# Designing a minibinder against a YceI-like protein

A phenylalanine that follows a pair of methionines marks this site on a lipid/polyisoprenoid-binding YceI-like domain-containing protein from Bacillales.

Target sequence: MTKTVWNVDKSHSTVDFSVKHMMFATVKGGFHQYDATIVADPTDLTTADIEFVVDVASIDTRSSDRDAHLRSGDFFDVDNYPKMIFKATTIEKTDENEYNVTGDLTLRGTTKSETFSVLFEGTGQDPWGNEKAGFAVEGKIKRSDYGLTWNAPLEAGGVLVGDQIKIALQLQAAKG

Starting binder, 74 residues: MTLEEKYKPYFKEMFKLYAMFFGQKEEIAAAYEAYENDPDMQRELFNMFMDNPEADAYDIMDEYLARWRERVAQ

In silico complex, binder last:
Amino acid sequence: MTKTVWNVDKSHSTVDFSVKHMMFATVKGGFHQYDATIVADPTDLTTADIEFVVDVASIDTRSSDRDAHLRSGDFFDVDNYPKMIFKATTIEKTDENEYNVTGDLTLRGTTKSETFSVLFEGTGQDPWGNEKAGFAVEGKIKRSDYGLTWNAPLEAGGVLVGDQIKIALQLQAAKG
Amino acid sequence: MTLEEKYKPYFKEMFKLYAMFFGQKEEIAAAYEAYENDPDMQRELFNMFMDNPEADAYDIMDEYLARWRERVAQ
């Protein structure tokens, strides 16, 4: 079977994350600029070639001051590391529509192996006849693994920002 | 110590962070003063966070402050 190209539909996709502040408060954000190259044989998704690229400068946490700090050298340092890149290395089917995708995540110049769980939500045509596929992606990373160690002490004790980042993508991809 | 008592000092920090990121420092200081002096408001905000653990913290604060503004405006 020949592999075909699938492209992310940014109009119907989200690339989101969350982190805990002060142990209990969830802070959410997302990225608005990203692209994916997916080259897949529809009869065997475990052989797919996947590269996901995020423009880190597009980070949006609802606060322009926070977003400016996140772009700065204290955090993402987007002038030197403009992209976050995930390249899949292994795709394992875990159930009928469920996969574990392991790959190399490069963030702020550091590359680590990360695994994301992927739910294949099906295929179909949108109202305009375009062939589409849907995916829900979830995972967790530790920002300290990538040198993203900025934090602030709290008067009440502990530090402001948790280490674990939850990642959640809702993707639609269109056959190219 | 109850979880509500444990988290109460962190809500002080939450009001500070809200003012830092979204402005309105005078109004937020007034909201914090009302919060600090009213156990029912303290319970309300605590429950809003505990009942919505995956909601964005500043969306929760927006809703809490909207409720407070309505009370003040009568």

At the start, binder helices 1 and 3 pack against that residue, target Phe24. Helix 1 also meets the target's loops around Met22, Ser63 and Leu154, while the binder loop before helix 4 hydrogen-bonds to the target strand carrying Thr26 and Lys28. All structures and outcomes here come from computation, and none has been measured experimentally. Each candidate makes replacements in the best binder so far, the current lead, and is compared with it.

Candidate 1. P9V+E13R+L17Y is far inferior by the score and is dropped. In the starting binder, Pro9 grazes target Ala156, Glu13 hydrogen-bonds to the backbone of target Glu155, and Leu17 packs against target Met22 and Leu160. The candidate has no reliable modelled placement, so the loss cannot be assigned to any one replacement.

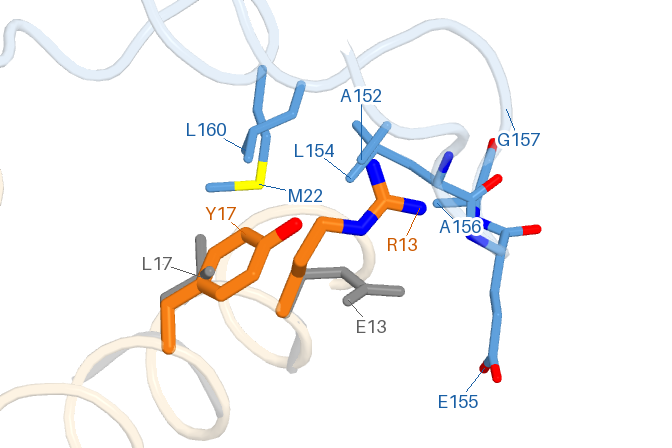
E13R+L17Y overlaid on the earlier pose near target Met22, Glu155 and Leu160, with old side chains gray, new ones orange and target residues blue. These views use one predicted model apiece and draw its polar contacts as dashes; the description keeps to bonds found in a majority of the models.

Candidate 2. F21W is predicted to improve binding and becomes the current lead. In helix 1, Phe21 rests against target Ser63 and Arg66. Trp21 keeps the Arg66 contact, reaches target Asp65 and makes a backbone hydrogen bond to Ser63. The larger ring probably covers more of this short target helix.

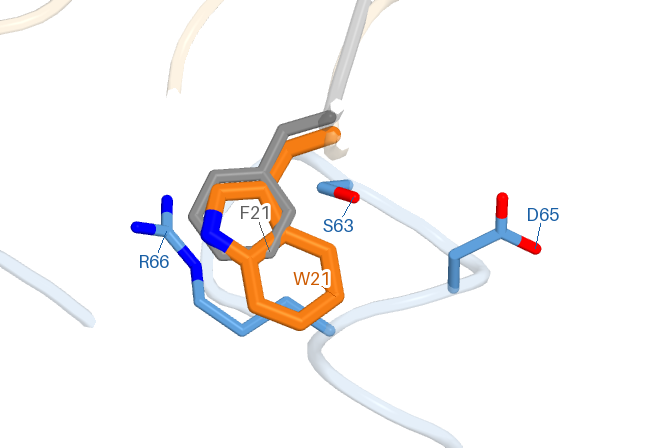
F21W beside target Ser63, Asp65 and Arg66.

Candidate 3. With A55K, the modelled interface deteriorates sharply, and the lead stands. Binder Ala55, in the loop, brushes target Thr26 and Lys28, whereas Lys55 brushes only Thr26. Binder Tyr58 gains contacts with target His21 and Val27, but Tyr7, Pro53 and Ala57 lose theirs with target Met23, Lys20 and Ala25, respectively. These shifts do not clearly explain so large a loss.

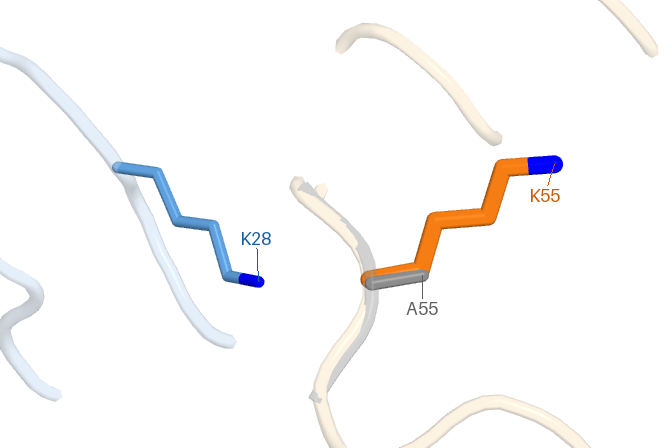
A55K near target Lys28.

Candidate 4. A55K+L65K is superior by the score, and both replacements are carried forward. Lys55 again only grazes target Thr26, and position 65 in binder helix 4 has no lasting target contact as either residue. Some contacts even disappear, including the salt bridge from binder Asp62 to target Arg62. Only L65K separates this from candidate 3, so it may act indirectly, but the contacts do not show how.

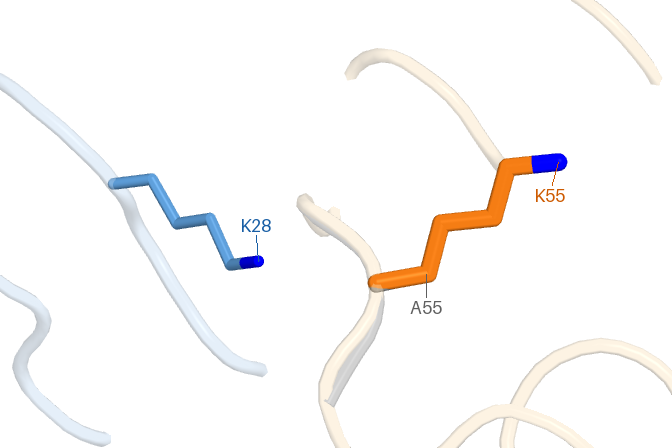
A55K, from the A55K+L65K pair, near target Lys28.

Candidate 5. Y7L+F11L leaves predicted binding about the same and is not adopted. Both helix 1 leucines pack against target Phe24, as the aromatic residues do, suggesting that aliphatic side chains suffice here. Binder Met50 loses Phe24, while Tyr10 and Glu13 gain hydrogen bonds to the backbone of target Gly157 and Glu155, and Lys16 forms a salt bridge with Glu155.

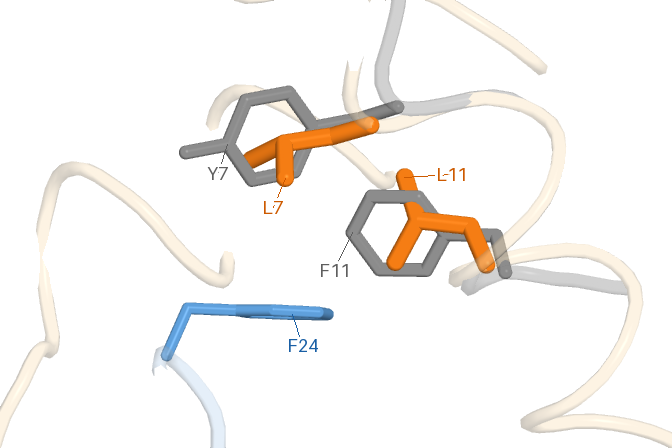
Y7L+F11L around target Phe24.

Candidate 6. D56I+D59E is predicted to impair binding severely, leaving no trustworthy pose, and is discarded. In the lead, both binder aspartates form salt bridges with target Arg62, and Asp56 also hydrogen-bonds to the backbone of target Lys28. Isoleucine can do neither through its side chain, making it the likelier culprit, although the longer Glu59 may contribute.

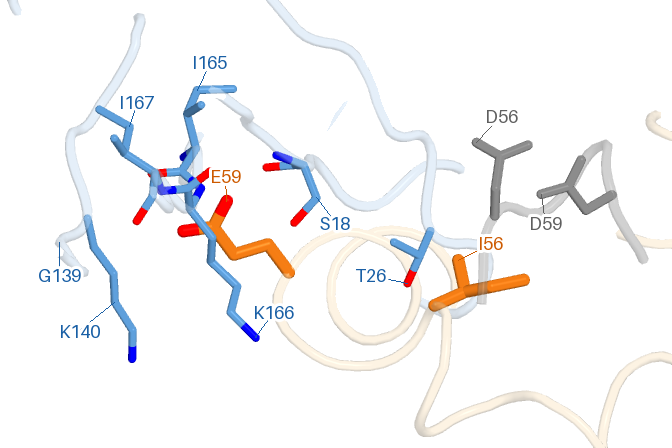
D56I+D59E overlaid on the earlier pose, with target residues including Ser18, Thr26 and Lys166.

Candidate 7. M14K+F22Y+K55E falls far below the lead by the score and cannot be placed with confidence. In the lead, Met14 packs against target Met22, Phe22 meets target Ser63, and Lys55 hardly touches the target. A charge against the greasy Met22 could be costly, but this combination does not isolate it. None of these replacements is kept.

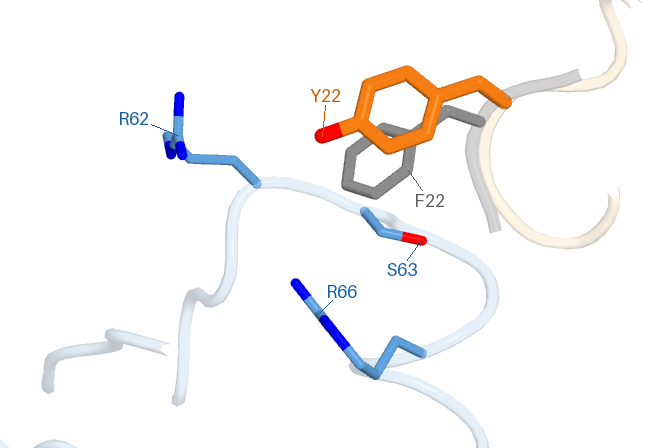
F22Y overlaid on the earlier pose beside target Arg62, Ser63 and Arg66.

Candidate 8. With Y7L+F11L+L17Y the modelled interface improves, making this the current lead. The leucines keep their hold on target Phe24. Where Leu17 touches only target Leu160, Tyr17 spans Met22, Leu154 and Leu160, and nearby binder Tyr10 and Glu13 gain hydrogen bonds to the target loop's backbone. Since the leucines alone are neutral in candidate 5, the gain points to Tyr17, whose ring probably fills this hydrophobic patch better. Tyrosine alone is thus unlikely to explain candidate 1.

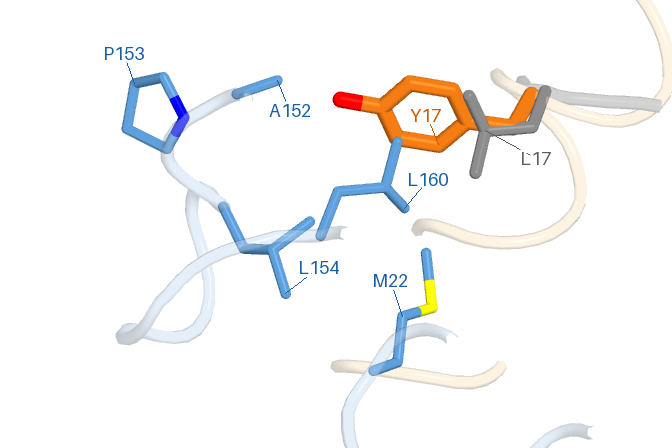
L17Y among target Met22, Leu154 and Leu160.

Candidate 9. F22Y+D59L is level with the lead by the score and is not retained. Tyr22 keeps the Ser63 contact of Phe22, packs against target Arg62, and hydrogen-bonds to target Arg66 and the Thr61 backbone. In helix 4, Leu59 trades the Asp59 salt bridge with Arg62 for packing. Gains and losses may cancel, or both replacements may matter little.

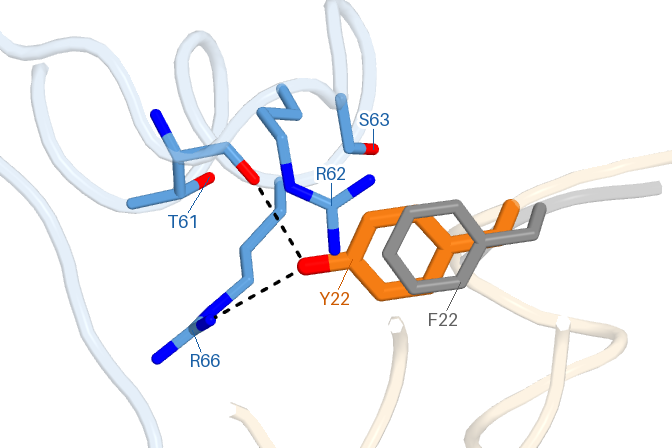
F22Y beside target Thr61, Arg62, Ser63 and Arg66.

Candidate 10. For D56F+Y58Q, predicted binding drops steeply, with no dependable pose, so the lead stays. Phenylalanine removes the carboxylate that links binder position 56 to target Lys28 and Arg62, while glutamine removes the helix 4 ring lying on target Val27. As in candidate 6, a large loss accompanies a hydrophobic residue at 56, though neither candidate tests it alone.

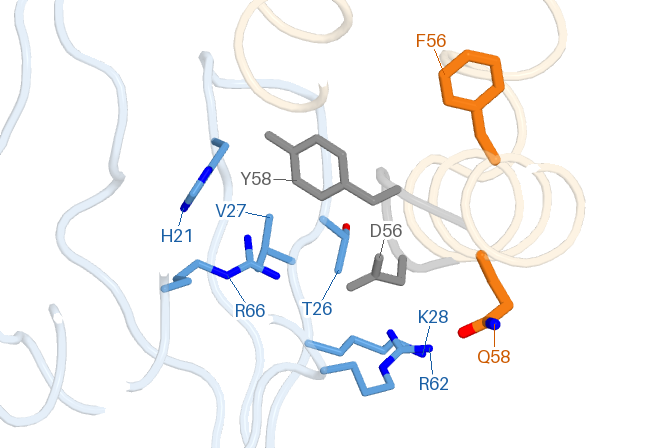
D56F+Y58Q overlaid on the earlier pose near target Val27, Lys28 and Arg62.

Candidate 11. L11A+P53D+A57G is greatly inferior by the score, gives no credible pose and is set aside. In the lead, Leu11 covers target Phe24, Pro53 makes backbone hydrogen bonds to target Lys20 and Thr26, and Ala57 pairs backbone to backbone with Thr26. Losing proline and adding glycine could loosen this segment, while alanine offers Phe24 less surface. Their separate effects are unknown.

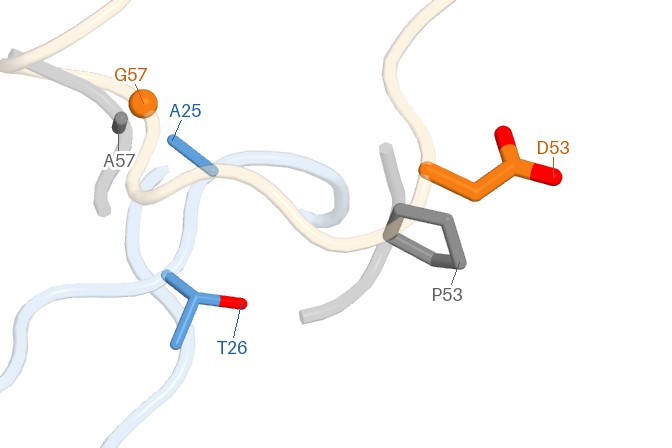
P53D+A57G beside target Ala25 and Thr26.

Candidate 12. L11F+Y17L+W21F, which restores starting residues, is predicted to impair binding and is not kept. Phe11 still meets target Phe24, but Leu17 loses target Met22 and Leu154, and Phe21 loses target Asp65. Binder Glu13 also stops packing against target Leu154 and Glu155. This agrees with candidates 2 and 8 in favoring larger rings at 17 and 21.

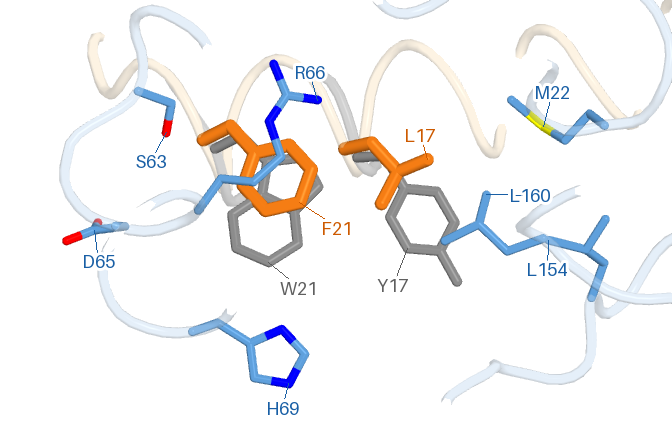
Y17L+W21F with target residues including Met22, Asp65, Arg66 and Leu154.

Candidate 13. Under L7I+M14D the modelled interface deteriorates drastically, with no reliable pose, and the lead is unchanged. Its Leu7 packs against target Phe24 and its Met14 against target Met22. Isoleucine stays hydrophobic, whereas aspartate brings a charge to a nonpolar contact. Alongside candidate 7, this casts suspicion on charges at 14 without isolating them.

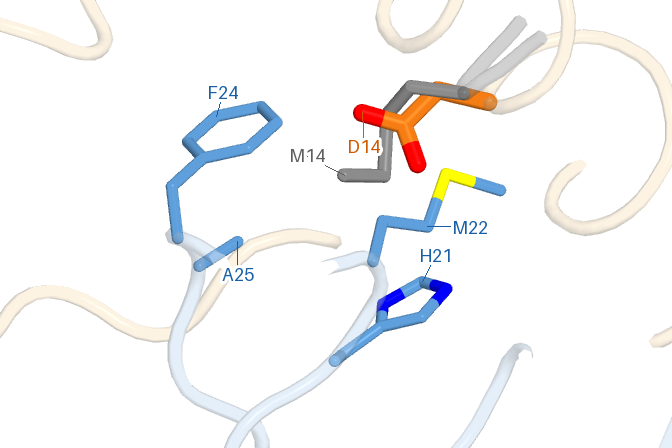
M14D near target His21, Met22, Phe24 and Ala25.

Candidate 14. F49D+A57K+D59E is far inferior by the score, has no confident placement and is dropped. Aspartate replaces the helix 3 ring that covers target Phe24 and Ala25. Lysine adds bulk where Ala57 pairs with the target Thr26 backbone, and glutamate lengthens a salt-bridge partner of target Arg62. Any of these could contribute.

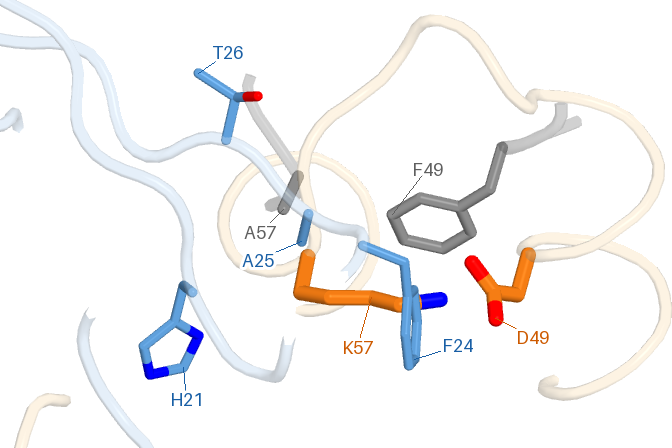
F49D+A57K near target His21, Phe24, Ala25 and Thr26.

Candidate 15. F22L is predicted to impair binding greatly, so Phe22 stays. Its ring packs against target Ser63, whereas leucine only skims target Arg62, and binder Pro53 loses its backbone hydrogen bond to target Lys20. Given that tyrosine is tolerated in candidate 9, this position appears to need an aromatic ring's shape or reach.

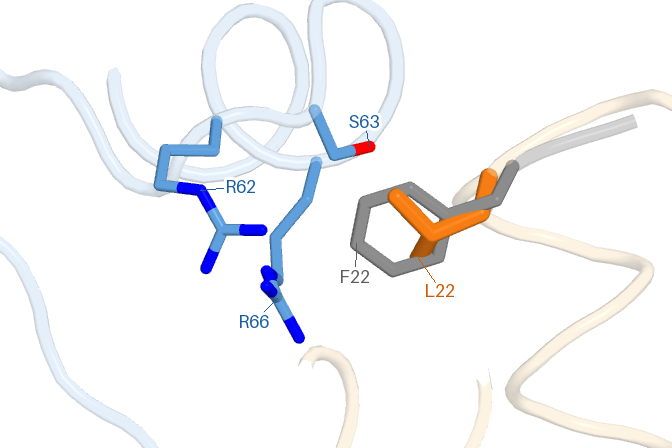
F22L beside target Arg62, Ser63 and Arg66.

Candidate 16. E13D is inferior by the score and is not adopted. Like Glu13, Asp13 packs against target Met22, Leu154 and Glu155 and hydrogen-bonds to the backbone of Glu155 and Ala156. However, binder Tyr10 loses its hydrogen bonds to target Ala156 and Gly157, and Tyr17 loses Leu154. The shorter side chain may hold this target loop in a position that suits its binder neighbors less well.

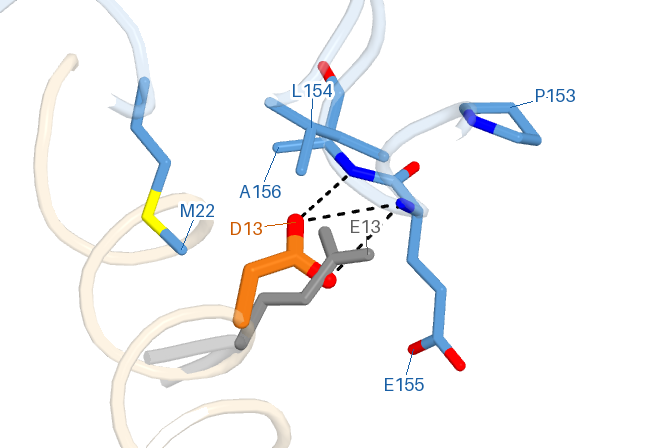
E13D with target Met22 and the Pro153 to Ala156 loop.

Candidate 17. With E13H, the modelled interface deteriorates heavily, and Glu13 is retained. Histidine still packs against target Met22 and Leu154 and removes the like-charge pairing with target Glu155, but it loses the hydrogen bonds to the loop backbone. Binder Tyr17 also loses Met22 and Leu154. Those hydrogen bonds seem to matter more than relieving the repulsion.

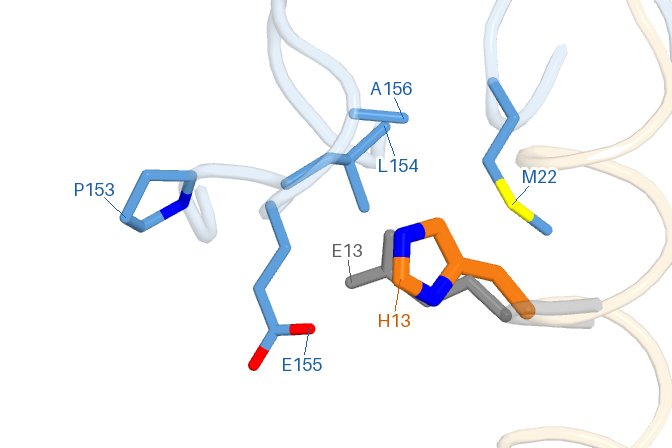
E13H with target Met22, Leu154, Glu155 and Ala156.

Candidate 18. K55E leaves predicted binding essentially unchanged, and the lead stands. Either side chain only grazes target Thr26, although binder Pro53 loses its hydrogen bond to target Lys20. The sign of this charge seems unimportant here. With F22Y also tolerated in candidate 9, M14K becomes the main suspect in candidate 7.

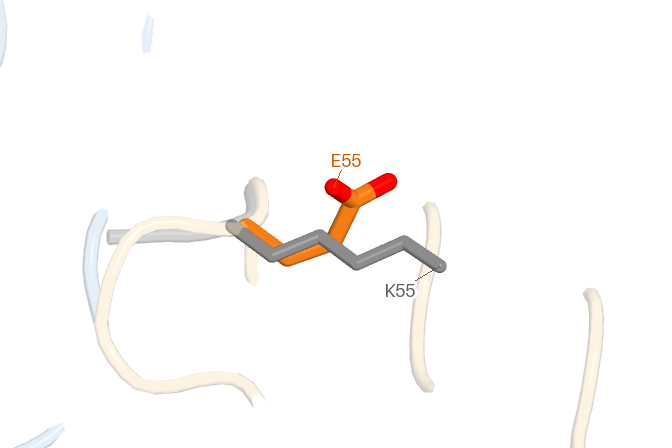
K55E, with no target residue near enough to be drawn.

The best design overall is candidate 8, which carries Y7L+F11L+L17Y+F21W+A55K+L65K relative to the start. It is far superior to the starting binder by the score, and its interface is predicted with confidence.

Final binder: MTLEEKLKPYLKEMFKYYAMWFGQKEEIAAAYEAYENDPDMQRELFNMFMDNPEKDAYDIMDEYKARWRERVAQ

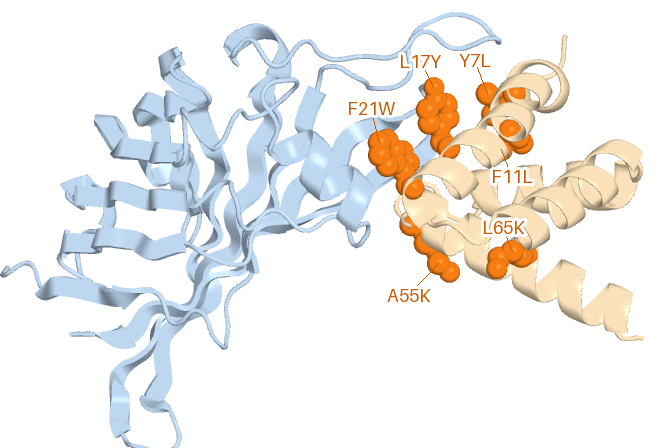
The whole final complex, with the target pale blue, the binder pale orange and side chains that differ from the start as orange spheres.

The predictions favor a binder that covers target Phe24 and Met22 with nonpolar side chains: leucine or an aromatic residue at binder positions 7 and 11, methionine at 14 and phenylalanine at 49. The best-supported gains come from large rings, with Tyr17 across target Met22, Leu154 and Leu160, and Trp21 against target Asp65 and Arg66. Binder position 22, beside target Ser63, also favors an aromatic ring.

The favored polar contacts mostly involve the target's backbone. Binder Glu13 and Tyr10 hold the loop from Glu155 to Gly157, while binder Pro53, Asp56 and Ala57 hold the strand at Thr26 and Lys28, with Asp56 also pairing with target Arg62. Binder Lys55 is favored only in company with Lys65, for reasons the contacts leave open.

The predictions argue most directly against aspartate or histidine at binder position 13 and leucine at 22. On the weaker evidence of combined replacements, they also favor avoiding charges at 14 and 49, hydrophobic residues at 56, and changes to Pro53 and Ala57.